# Notebook: an antibody Fv against a DUF5655 domain-containing protein

The target is a DUF5655 domain-containing protein from an unclassified Microbacterium.

Target sequence: MDQEPTVEQYLDGKSPEVVALYDRFIELAEGCGPFIYSVNKSAITIKGTRRGFAGVVPGDDHLRGYLDLTRAIGADPRIQRSAPYESRLFVNYFRVTSLDEMDDTFAQWLAEAYEVGRGAHLAGPKQR

Starting design, an antibody Fv, with residues numbered sequentially along each chain: VH: EVQLQQSGAELVKAGASVKLSCPASGLTITDRYMHWVKQRPEQGLEWIGRINADSGVTKFDPKFQGKATITADTSSNTAYLQLSSLTSEDTAVYYCARGGTYYPWYWGQGTTLTVSS VL: DIQMTQSSSSFSVSLGDRVTITCKATEDLSKLLAWYQQKPGSAPRLLISGASFLQTGVPSRFSGSGSGKDYTLSITSLQTEDVATYYCQQAKKYPPTFGGGTKLEIK

Co-folded model of the target and the binder:
Amino acid sequence: MDQEPTVEQYLDGKSPEVVALYDRFIELAEGCGPFIYSVNKSAITIKGTRRGFAGVVPGDDHLRGYLDLTRAIGADPRIQRSAPYESRLFVNYFRVTSLDEMDDTFAQWLAEAYEVGRGAHLAGPKQR
Amino acid sequence: EVQLQQSGAELVKAGASVKLSCPASGLTITDRYMHWVKQRPEQGLEWIGRINADSGVTKFDPKFQGKATITADTSSNTAYLQLSSLTSEDTAVYYCARGGTYYPWYWGQGTTLTVSS
Amino acid sequence: DIQMTQSSSSFSVSLGDRVTITCKATEDLSKLLAWYQQKPGSAPRLLISGASFLQTGVPSRFSGSGSGKDYTLSITSLQTEDVATYYCQQAKKYPPTFGGGTKLEIK
Repeated sequence: MDQEPTVEQYLDGKSPEVVALYDRFIELAEGCGPFIYSVNKSAITIKGTRRGFAGVVPGDDHLRGYLDLTRAIGADPRIQRSAPYESRLFVNYFRVTSLDEMDDTFAQWLAEAYEVGRGAHLAGPKQR
Repeated sequence: EVQLQQSGAELVKAGASVKLSCPASGLTITDRYMHWVKQRPEQGLEWIGRINADSGVTKFDPKFQGKATITADTSSNTAYLQLSSLTSEDTAVYYCARGGTYYPWYWGQGTTLTVSS
Repeated sequence: DIQMTQSSSSFSVSLGDRVTITCKATEDLSKLLAWYQQKPGSAPRLLISGASFLQTGVPSRFSGSGSGKDYTLSITSLQTEDVATYYCQQAKKYPPTFGGGTKLEIK
């Protein structure tokens, strides 16, 4: 019987340095507000009150993942690519190899994604 | 609001067992690692172990193997620490905490355990 | 186990002081180190993770630095609410061990 993987399975065999990258990502996400996990075969995903907004996959020497924003993140070595996603969003794929890369700028990207997780993007220019 | 509302102070006789509880609100314990930490006034902080409440997998400091058992009840959203064969060395404050894989981030208020002869 | 040593168990300090607390590990930590603040009667509070990453809500007068086996926590302008005991903890190997603590006391 195939079952969805666990966070423990994703982290099994990973170095302390990679586990620290994962833990830092989760720390930053907690700083944004409440969320829940939706772990699947593709990623460790996290969801806000309205929808998923980010996901990560621990590698052997890095953490890769994605952030759902209302914009493409511009040129930055941590961002591997960005693509339109749904009618109002961009998925921004990232890869980090050190804790230093998860700085205030990365934290701001994650905060933007968290607002997508709350559905804030749906309340945009239709406001009067 | 996230809260770890640890059980109240315990006075227990040497040789007995005790089970300390850490009910959580504002988070689901299966989404976090739950840690237990012992503090004695003269000895500082000692990490006991942690549980991934989703998988049930635990890790312990070898010093607490056989002394401590860590469990979680997902239906009550509560982590537990059981201590067996109590001695005066077990008199301490015991903290539960949620955290990352290696260390706590957010701590409960602690439960004072006093072991009497 | 990795042993963590905080060489000073206490400092006498004055308000406005710059205070530096040191922590030494028996092995290289690769900056996988946390700092906690504990006030009397309260639980520890995470201040810094990854040797230098200030937690949300922690005042900017706190900073952490270091690499290898040697780490420091600095407070650039001590306030009354900073009088506490400070612990380091390594996050590289099980069991994640703590330093013995450094208590700040007002002169």

Every structure and every binding outcome below is computed; none has been measured.

## Step 1: heavy-chain R32A

R32A in the heavy chain probably makes no difference to binding, according to the prediction. R32 sits in CDR-H1, where its positive side chain forms a salt bridge with the target's E30 and lies against it. A32 keeps only a marginal contact with target Y37. Two contacts elsewhere also go: heavy-chain Y102 with target P16, and light-chain L32 with target E17. Alanine has no charge to offer E30, yet the ranking hardly moves, so this salt bridge may add little to the starting design. The starting design stays the running best, with R32 in place.

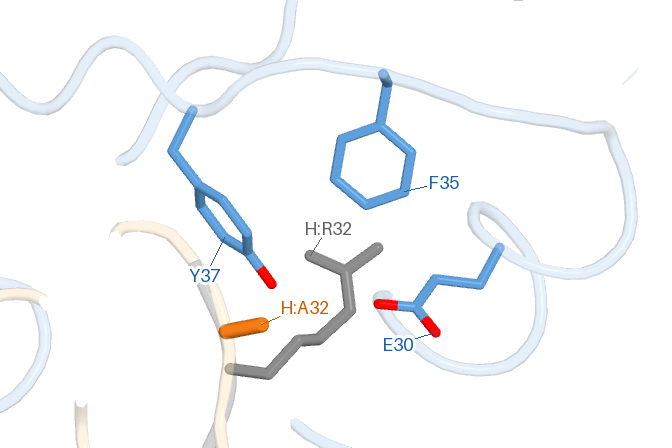
Close-up of heavy-chain R32A with target residues E30, F35 and Y37; the old side chain is gray, the new one orange and the target blue. Each close-up shows one of several predicted models, with close polar atoms joined by dashes; the description keeps to bonds found in a majority of the models.

## Step 2: heavy-chain N52E, Y102N and W105N

Provided heavy-chain N52E, Y102N and W105N are present together, the binder's hold on the target is predicted to loosen badly. In the running best, N52 in CDR-H2 hydrogen-bonds to the target's E8. In CDR-H3, Y102 rests on target P16 and V19, while W105 covers target D23, I26, E27 and E30. The model finds no reliable placement for the triple variant, so there are no new contacts to compare. One plausible factor is that E52 puts a negative charge near the equally negative E8, but the three replacements cannot be separated. None is carried forward.

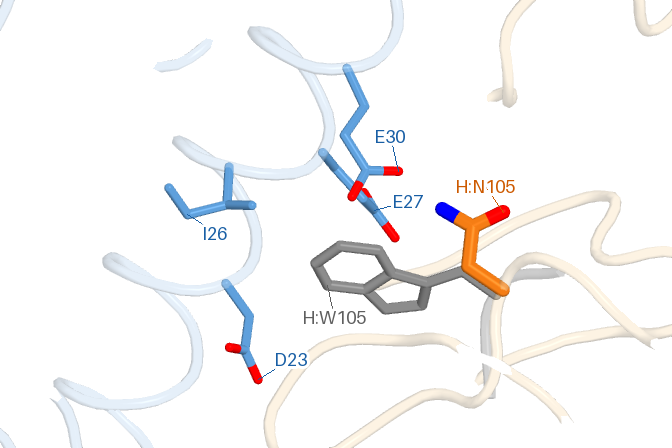
Close-up of heavy-chain W105N, laid onto the earlier design's pose, with target residues D23, I26, E27 and E30.

## Step 3: heavy-chain T30A and N52A, light-chain A91Y

Now, when it comes to heavy-chain T30A and N52A with light-chain A91Y, predicted binding to the target gets better. Position 30, in CDR-H1, has no steady target contact before or after. At position 52 the hydrogen bond to target E8 disappears, and A52 only grazes that residue. Light-chain Y91, in CDR-L3, gains a marginal contact with target A20. Meanwhile heavy-chain R50 forms a salt bridge with E8, although R32 no longer lies against E30 and light-chain L32 no longer lies against E17. The opposite charges of R50 and E8 may more than repay the lost hydrogen bond, though the gain belongs to the set. All three replacements enter the running best.

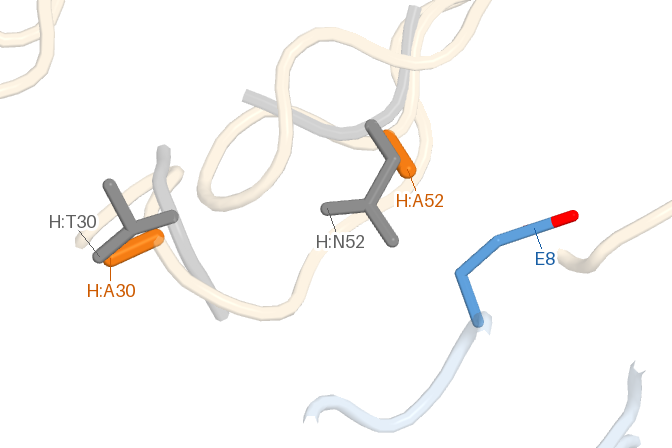
Close-up of heavy-chain N52A and T30A with target residue E8.

## Step 4: light-chain S30V and L32A

Light-chain S30V and L32A together appear to impair binding to the target in the model. Both positions are in CDR-L1. S30 hydrogen-bonds to target E17, and L32 sits against target P16 and A20; afterward, V30 and A32 each make only slight contact with target L99. Two new contacts appear, heavy-chain Y103 with target D23 and light-chain K31 with target D100, but they do not rescue the ranking. Valine's side chain cannot form the hydrogen bond that serine made, and alanine offers less greasy surface than leucine, which may explain the loss. The running best keeps S30 and L32.

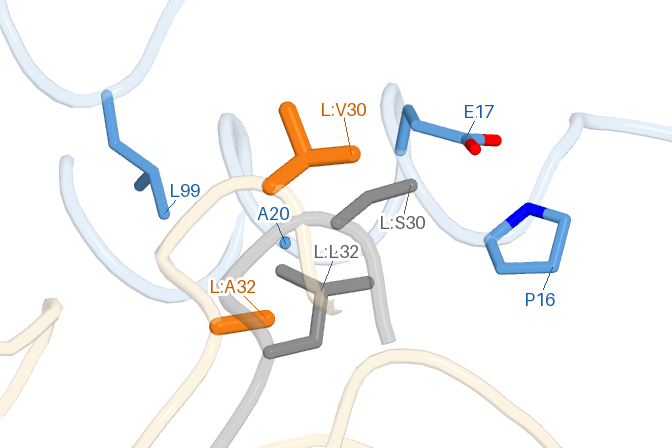
Close-up of light-chain L32A and S30V with target residues P16, E17, A20 and L99.

## Step 5: heavy-chain D31L and light-chain S49Y

Heavy-chain D31L with light-chain S49Y, compared with the running best, is predicted to reduce affinity for the target. In CDR-H1, D31 lies against target Y37, and so does L31. Light-chain S49, a framework residue, hydrogen-bonds to target E27. Y49 keeps that bond and adds contact with target R24, while heavy-chain R32 regains its packing on E30. On paper the interface has grown, so the contacts do not explain the drop, and the pair leaves open which replacement is to blame. Neither is kept.

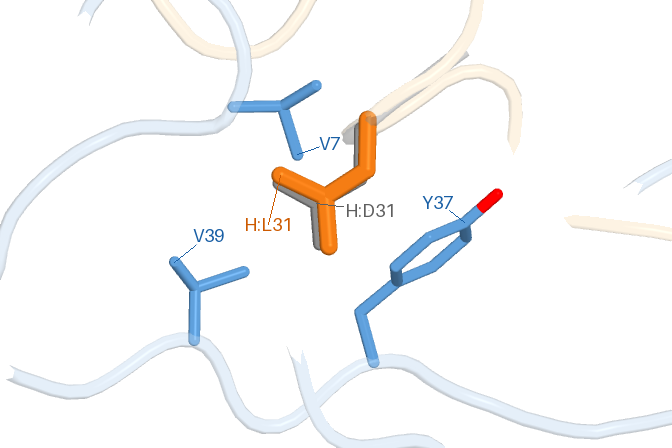
Close-up of heavy-chain D31L with target residues V7, Y37 and V39.

## Step 6: heavy-chain D54N and G100A

Once heavy-chain D54N and G100A are in the sequence, affinity is expected to be lower. D54, in CDR-H2, has only a slight contact with target T6, and N54 has none that lasts. G100, in CDR-H3, just reaches target D23, whereas A100 sits firmly against it. Around them, heavy-chain Y33 and A52 settle onto target E8, but R50 loses its salt bridge with E8, V57 leaves the same residue and Y102 leaves P16. Losing the R50–E8 charge pair is a likely contributor, though either replacement could be the cause. The running best is unchanged.

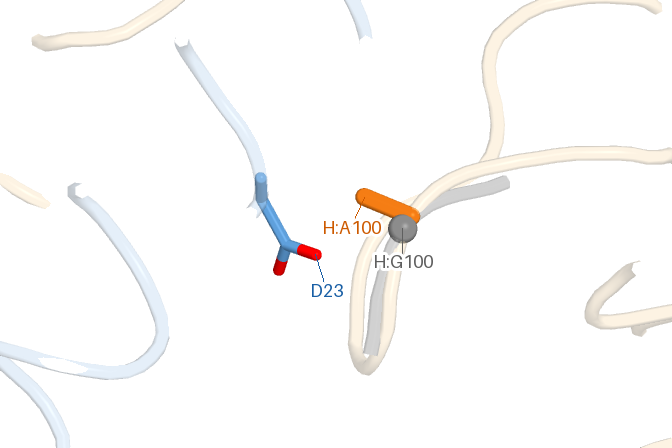
Close-up of heavy-chain G100A with target residue D23.

## Step 7: heavy-chain Y103F and light-chain G50S

Heavy-chain Y103F with light-chain G50S probably impairs binding, and the predicted loss is large. Y103, in CDR-H3, is only marginally in contact with target E27 in the running best, and F103 has no steady contact at all. In CDR-L2, both G50 and S50 merely brush target L99. Elsewhere, light-chain K92 loses a salt bridge with target E17 and heavy-chain R32 leaves Y37, while heavy-chain Y33 and A52 gain contact with E8. Phenylalanine lacks tyrosine's hydroxyl, which may matter beside a charged glutamate, but these contacts only partly account for so large a fall. Both replacements are dropped.

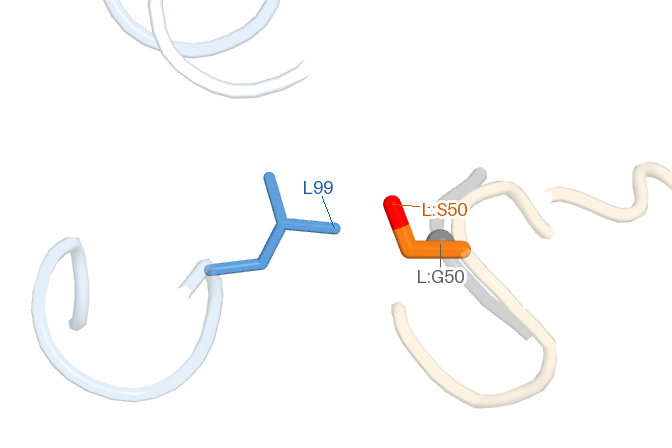
Close-up of light-chain G50S with target residue L99.

## Step 8: heavy-chain D31E, R32Y and S55D

Provided heavy-chain D31E, R32Y and S55D are present, the binder's hold on the target is predicted to loosen severely. Before the change, D31 lies against target Y37, R32 pairs with target E30 and also touches Y37, and S55 in CDR-H2 lightly meets target T6 and E8. Afterward the model cannot place the binder with confidence, so the fate of each contact is unknown. D55 would bring a negative charge close to E8, a possible source of repulsion, but the trial does not isolate it. The running best stands.

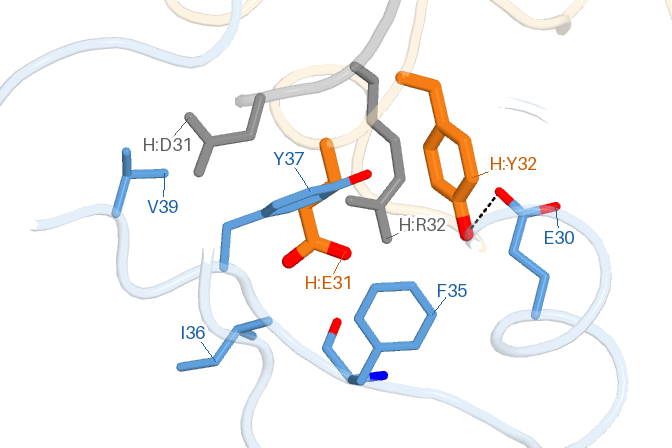
Close-up of heavy-chain R32Y and D31E with target residues E30, F35, I36, Y37 and V39.

## Step 9: heavy-chain W105H

Now, when it comes to heavy-chain W105H, predicted binding to the target gets better, and here a single replacement earns the credit. W105, in CDR-H3, spreads over target D23, I26, E27 and E30. H105 touches only E27, but hydrogen-bonds to it. Heavy-chain R32 turns from Y37 toward a salt bridge with target D23 and contact with I26, and A52 settles on E8; Y102 gives up P16 and V19. Histidine is smaller and more polar than tryptophan, which may suit this acidic stretch and leave room for R32. H105 joins the running best.

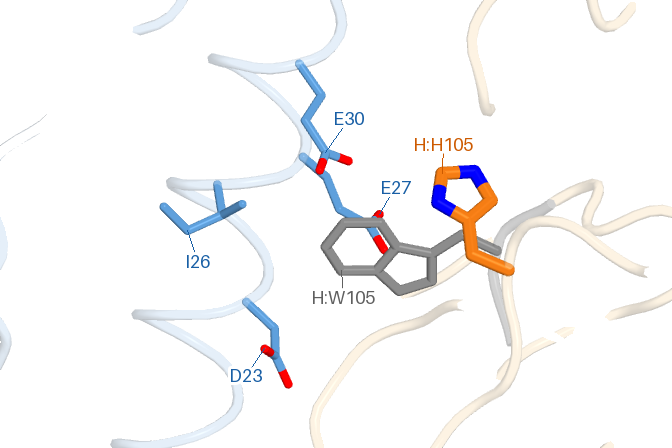
Close-up of heavy-chain W105H with target residues D23, I26, E27 and E30.

## Step 10: heavy-chain Y33L and Y106T

Heavy-chain Y33L and Y106T appear to impair binding to the target, with a large predicted loss. Y33, in CDR-H1, hydrogen-bonds to target E8 and lies against target L11; L33 only skims E8. Y106, in CDR-H3, has a slight contact with target E30 that T106 does not keep. Also gone are the salt bridges from heavy-chain R32 to D23 and from light-chain K31 to D100, and the hydrogen bond from heavy-chain D54 to the backbone of target V7. Leucine cannot replace tyrosine's hydrogen bond to E8, a probable part of the damage. The running best retains both tyrosines.

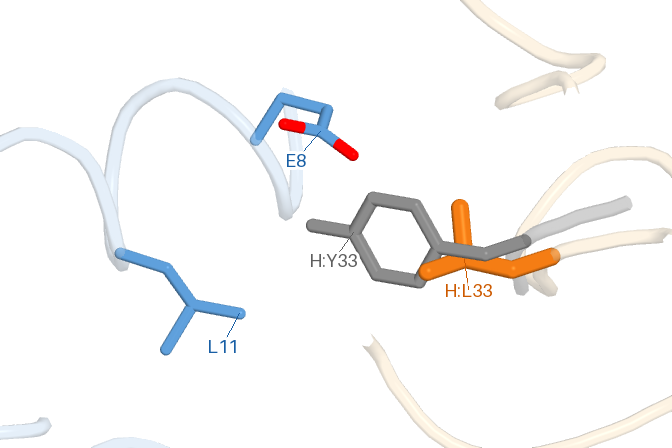
Close-up of heavy-chain Y33L with target residues E8 and L11.

## Step 11: heavy-chain A30S

Heavy-chain A30S, compared with the running best, is predicted to preserve affinity for the target. Neither A30 nor S30 makes a steady target contact from this CDR-H1 position, and no other contact shifts. A small change in size and polarity probably matters little where the side chain does not meet the target. The running best keeps A30.

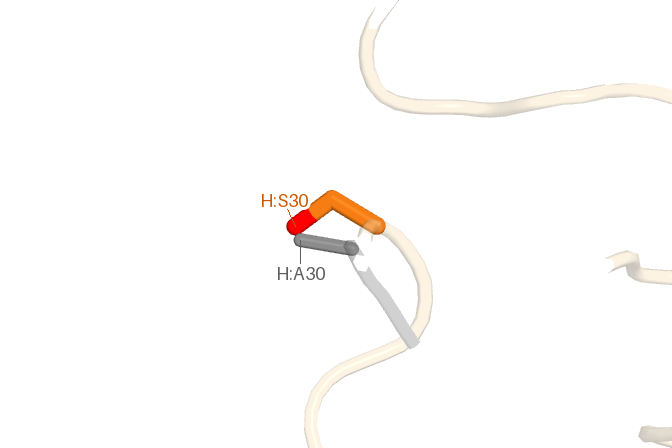
Close-up of heavy-chain A30S, with no target residue close enough to be drawn.

## Step 12: heavy-chain G100K

Once heavy-chain G100K is in the sequence, affinity is expected to be lower. G100 only just meets target D23, while K100 lies against D23, I26 and E27 and forms a salt bridge with E30. Light-chain Q55 also gains a hydrogen bond to E27. In exchange, heavy-chain R32 loses its salt bridge with D23 and its contact with I26, and Y33 leaves L11. The new lysine may be competing with R32 for the same acidic patch, so its own contacts bring no net benefit. G100 stays.

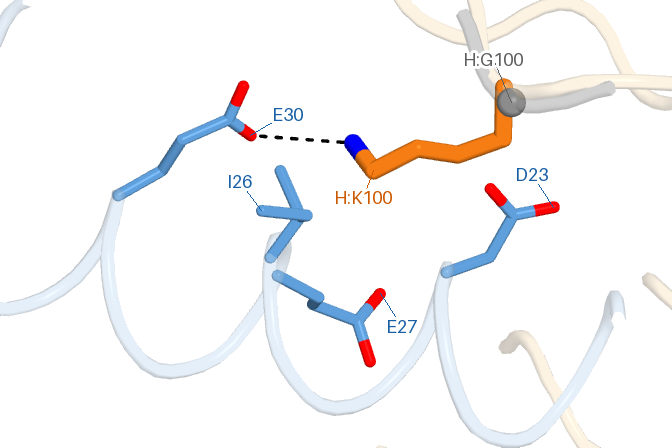
Close-up of heavy-chain G100K with target residues D23, I26, E27 and E30.

## Step 13: heavy-chain D31N and light-chain Y94L

Heavy-chain D31N with light-chain Y94L probably improves binding, by the model's prediction. N31 lies against target Y37 just as D31 did. Position 94, in CDR-L3, has no steady target contact with either residue, and the hydrogen bond from heavy-chain D54 to the backbone of V7 is lost. The contacts therefore do not explain the gain. Asparagine does remove a negative charge while staying polar, which may help, but the pair cannot be split. Both replacements enter the running best.

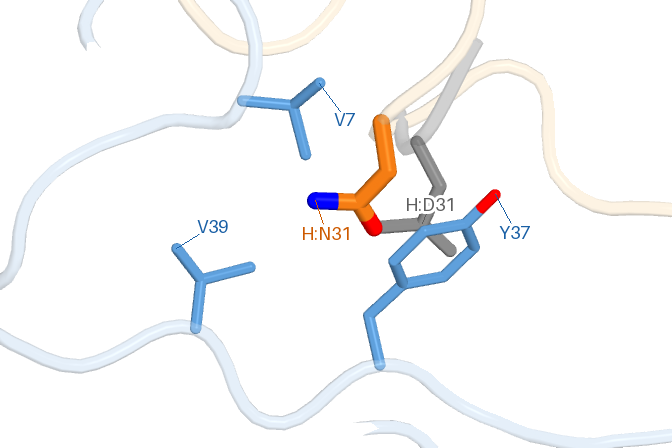
Close-up of heavy-chain D31N with target residues V7, Y37 and V39.

## Step 14: heavy-chain S55R and T101N

Provided heavy-chain S55R and T101N are present, the binder's hold on the target is predicted to loosen. S55 rests on target T6, and R55 reaches both T6 and E8. In CDR-H3, N101 reproduces the contacts of T101: packing on V19, plus side-chain and backbone hydrogen bonds to D23. The losses lie elsewhere, as R50 gives up its salt bridge with E8, A52 leaves E8 and Y33 leaves L11. A second arginine near E8 may disturb R50's pairing, though T101N cannot be ruled out. Neither replacement is kept.

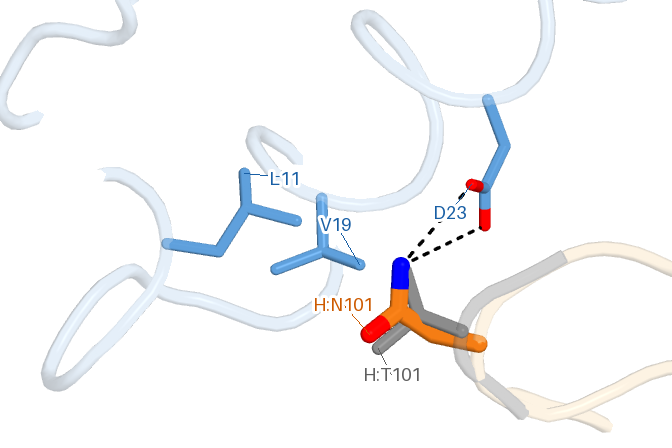
Close-up of heavy-chain T101N with target residues L11, V19 and D23.

## The final design

The overall best is the design from step 13. It carries heavy-chain T30A, D31N, N52A and W105H, with light-chain A91Y and Y94L, and is predicted to bind far better than the starting design.

Final design: VH: EVQLQQSGAELVKAGASVKLSCPASGLTIANRYMHWVKQRPEQGLEWIGRIAADSGVTKFDPKFQGKATITADTSSNTAYLQLSSLTSEDTAVYYCARGGTYYPHYWGQGTTLTVSS VL: DIQMTQSSSSFSVSLGDRVTITCKATEDLSKLLAWYQQKPGSAPRLLISGASFLQTGVPSRFSGSGSGKDYTLSITSLQTEDVATYYCQQYKKLPPTFGGGTKLEIK

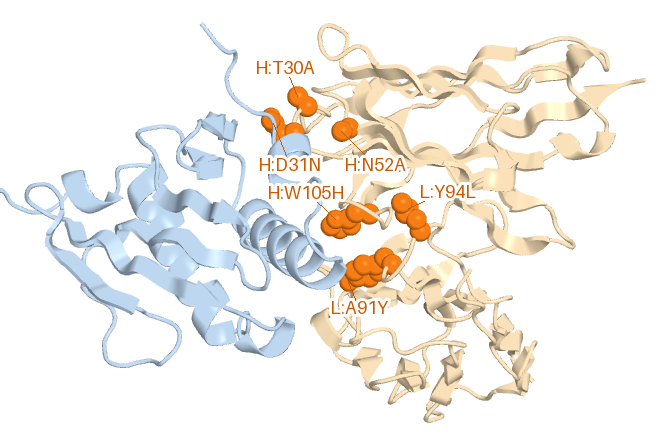
The whole final complex, with the target pale blue, the binder pale orange and the side chains that differ from the start shown as orange spheres.

## What this target wants from a binder

The modelled site is a largely acidic, helical surface with greasy patches, and the predictions favor a binder that answers both. On the heavy chain, R50 pairs with target E8, R98 with E30, and R32 with D23 and E30. R32 deserves caution: removing its charge cost almost nothing in the starting design, and alanine was not retried after R32 took up its later contacts.

Tyrosine is favored at heavy-chain 33, where it meets E8 and L11, and at 103, where it meets E27, although each was changed only alongside another residue. Position 105 gives the clearest lesson, because histidine alone improves on tryptophan. Position 52 seems to suit a small side chain, and position 31 a neutral, polar one, but both gains came in combinations. T101 already serves D23 and V19 well.

On the light chain, S30 and K92 meet E17, L32 covers P16 and A20, S49 reaches E27, F53 rests on R24 and L99, and K31 pairs with D100. Weakening S30 and L32 together is predicted to hurt.

The predictions advise against enlarging G100, since lysine alone lowers the ranking and alanine does so in a pair. They also caution against placing acidic residues opposite E8, or an extra arginine at position 55, though those warnings come from combined changes. A new contact is not a gain in itself: several replacements add contacts and still rank lower, often when established partners let go.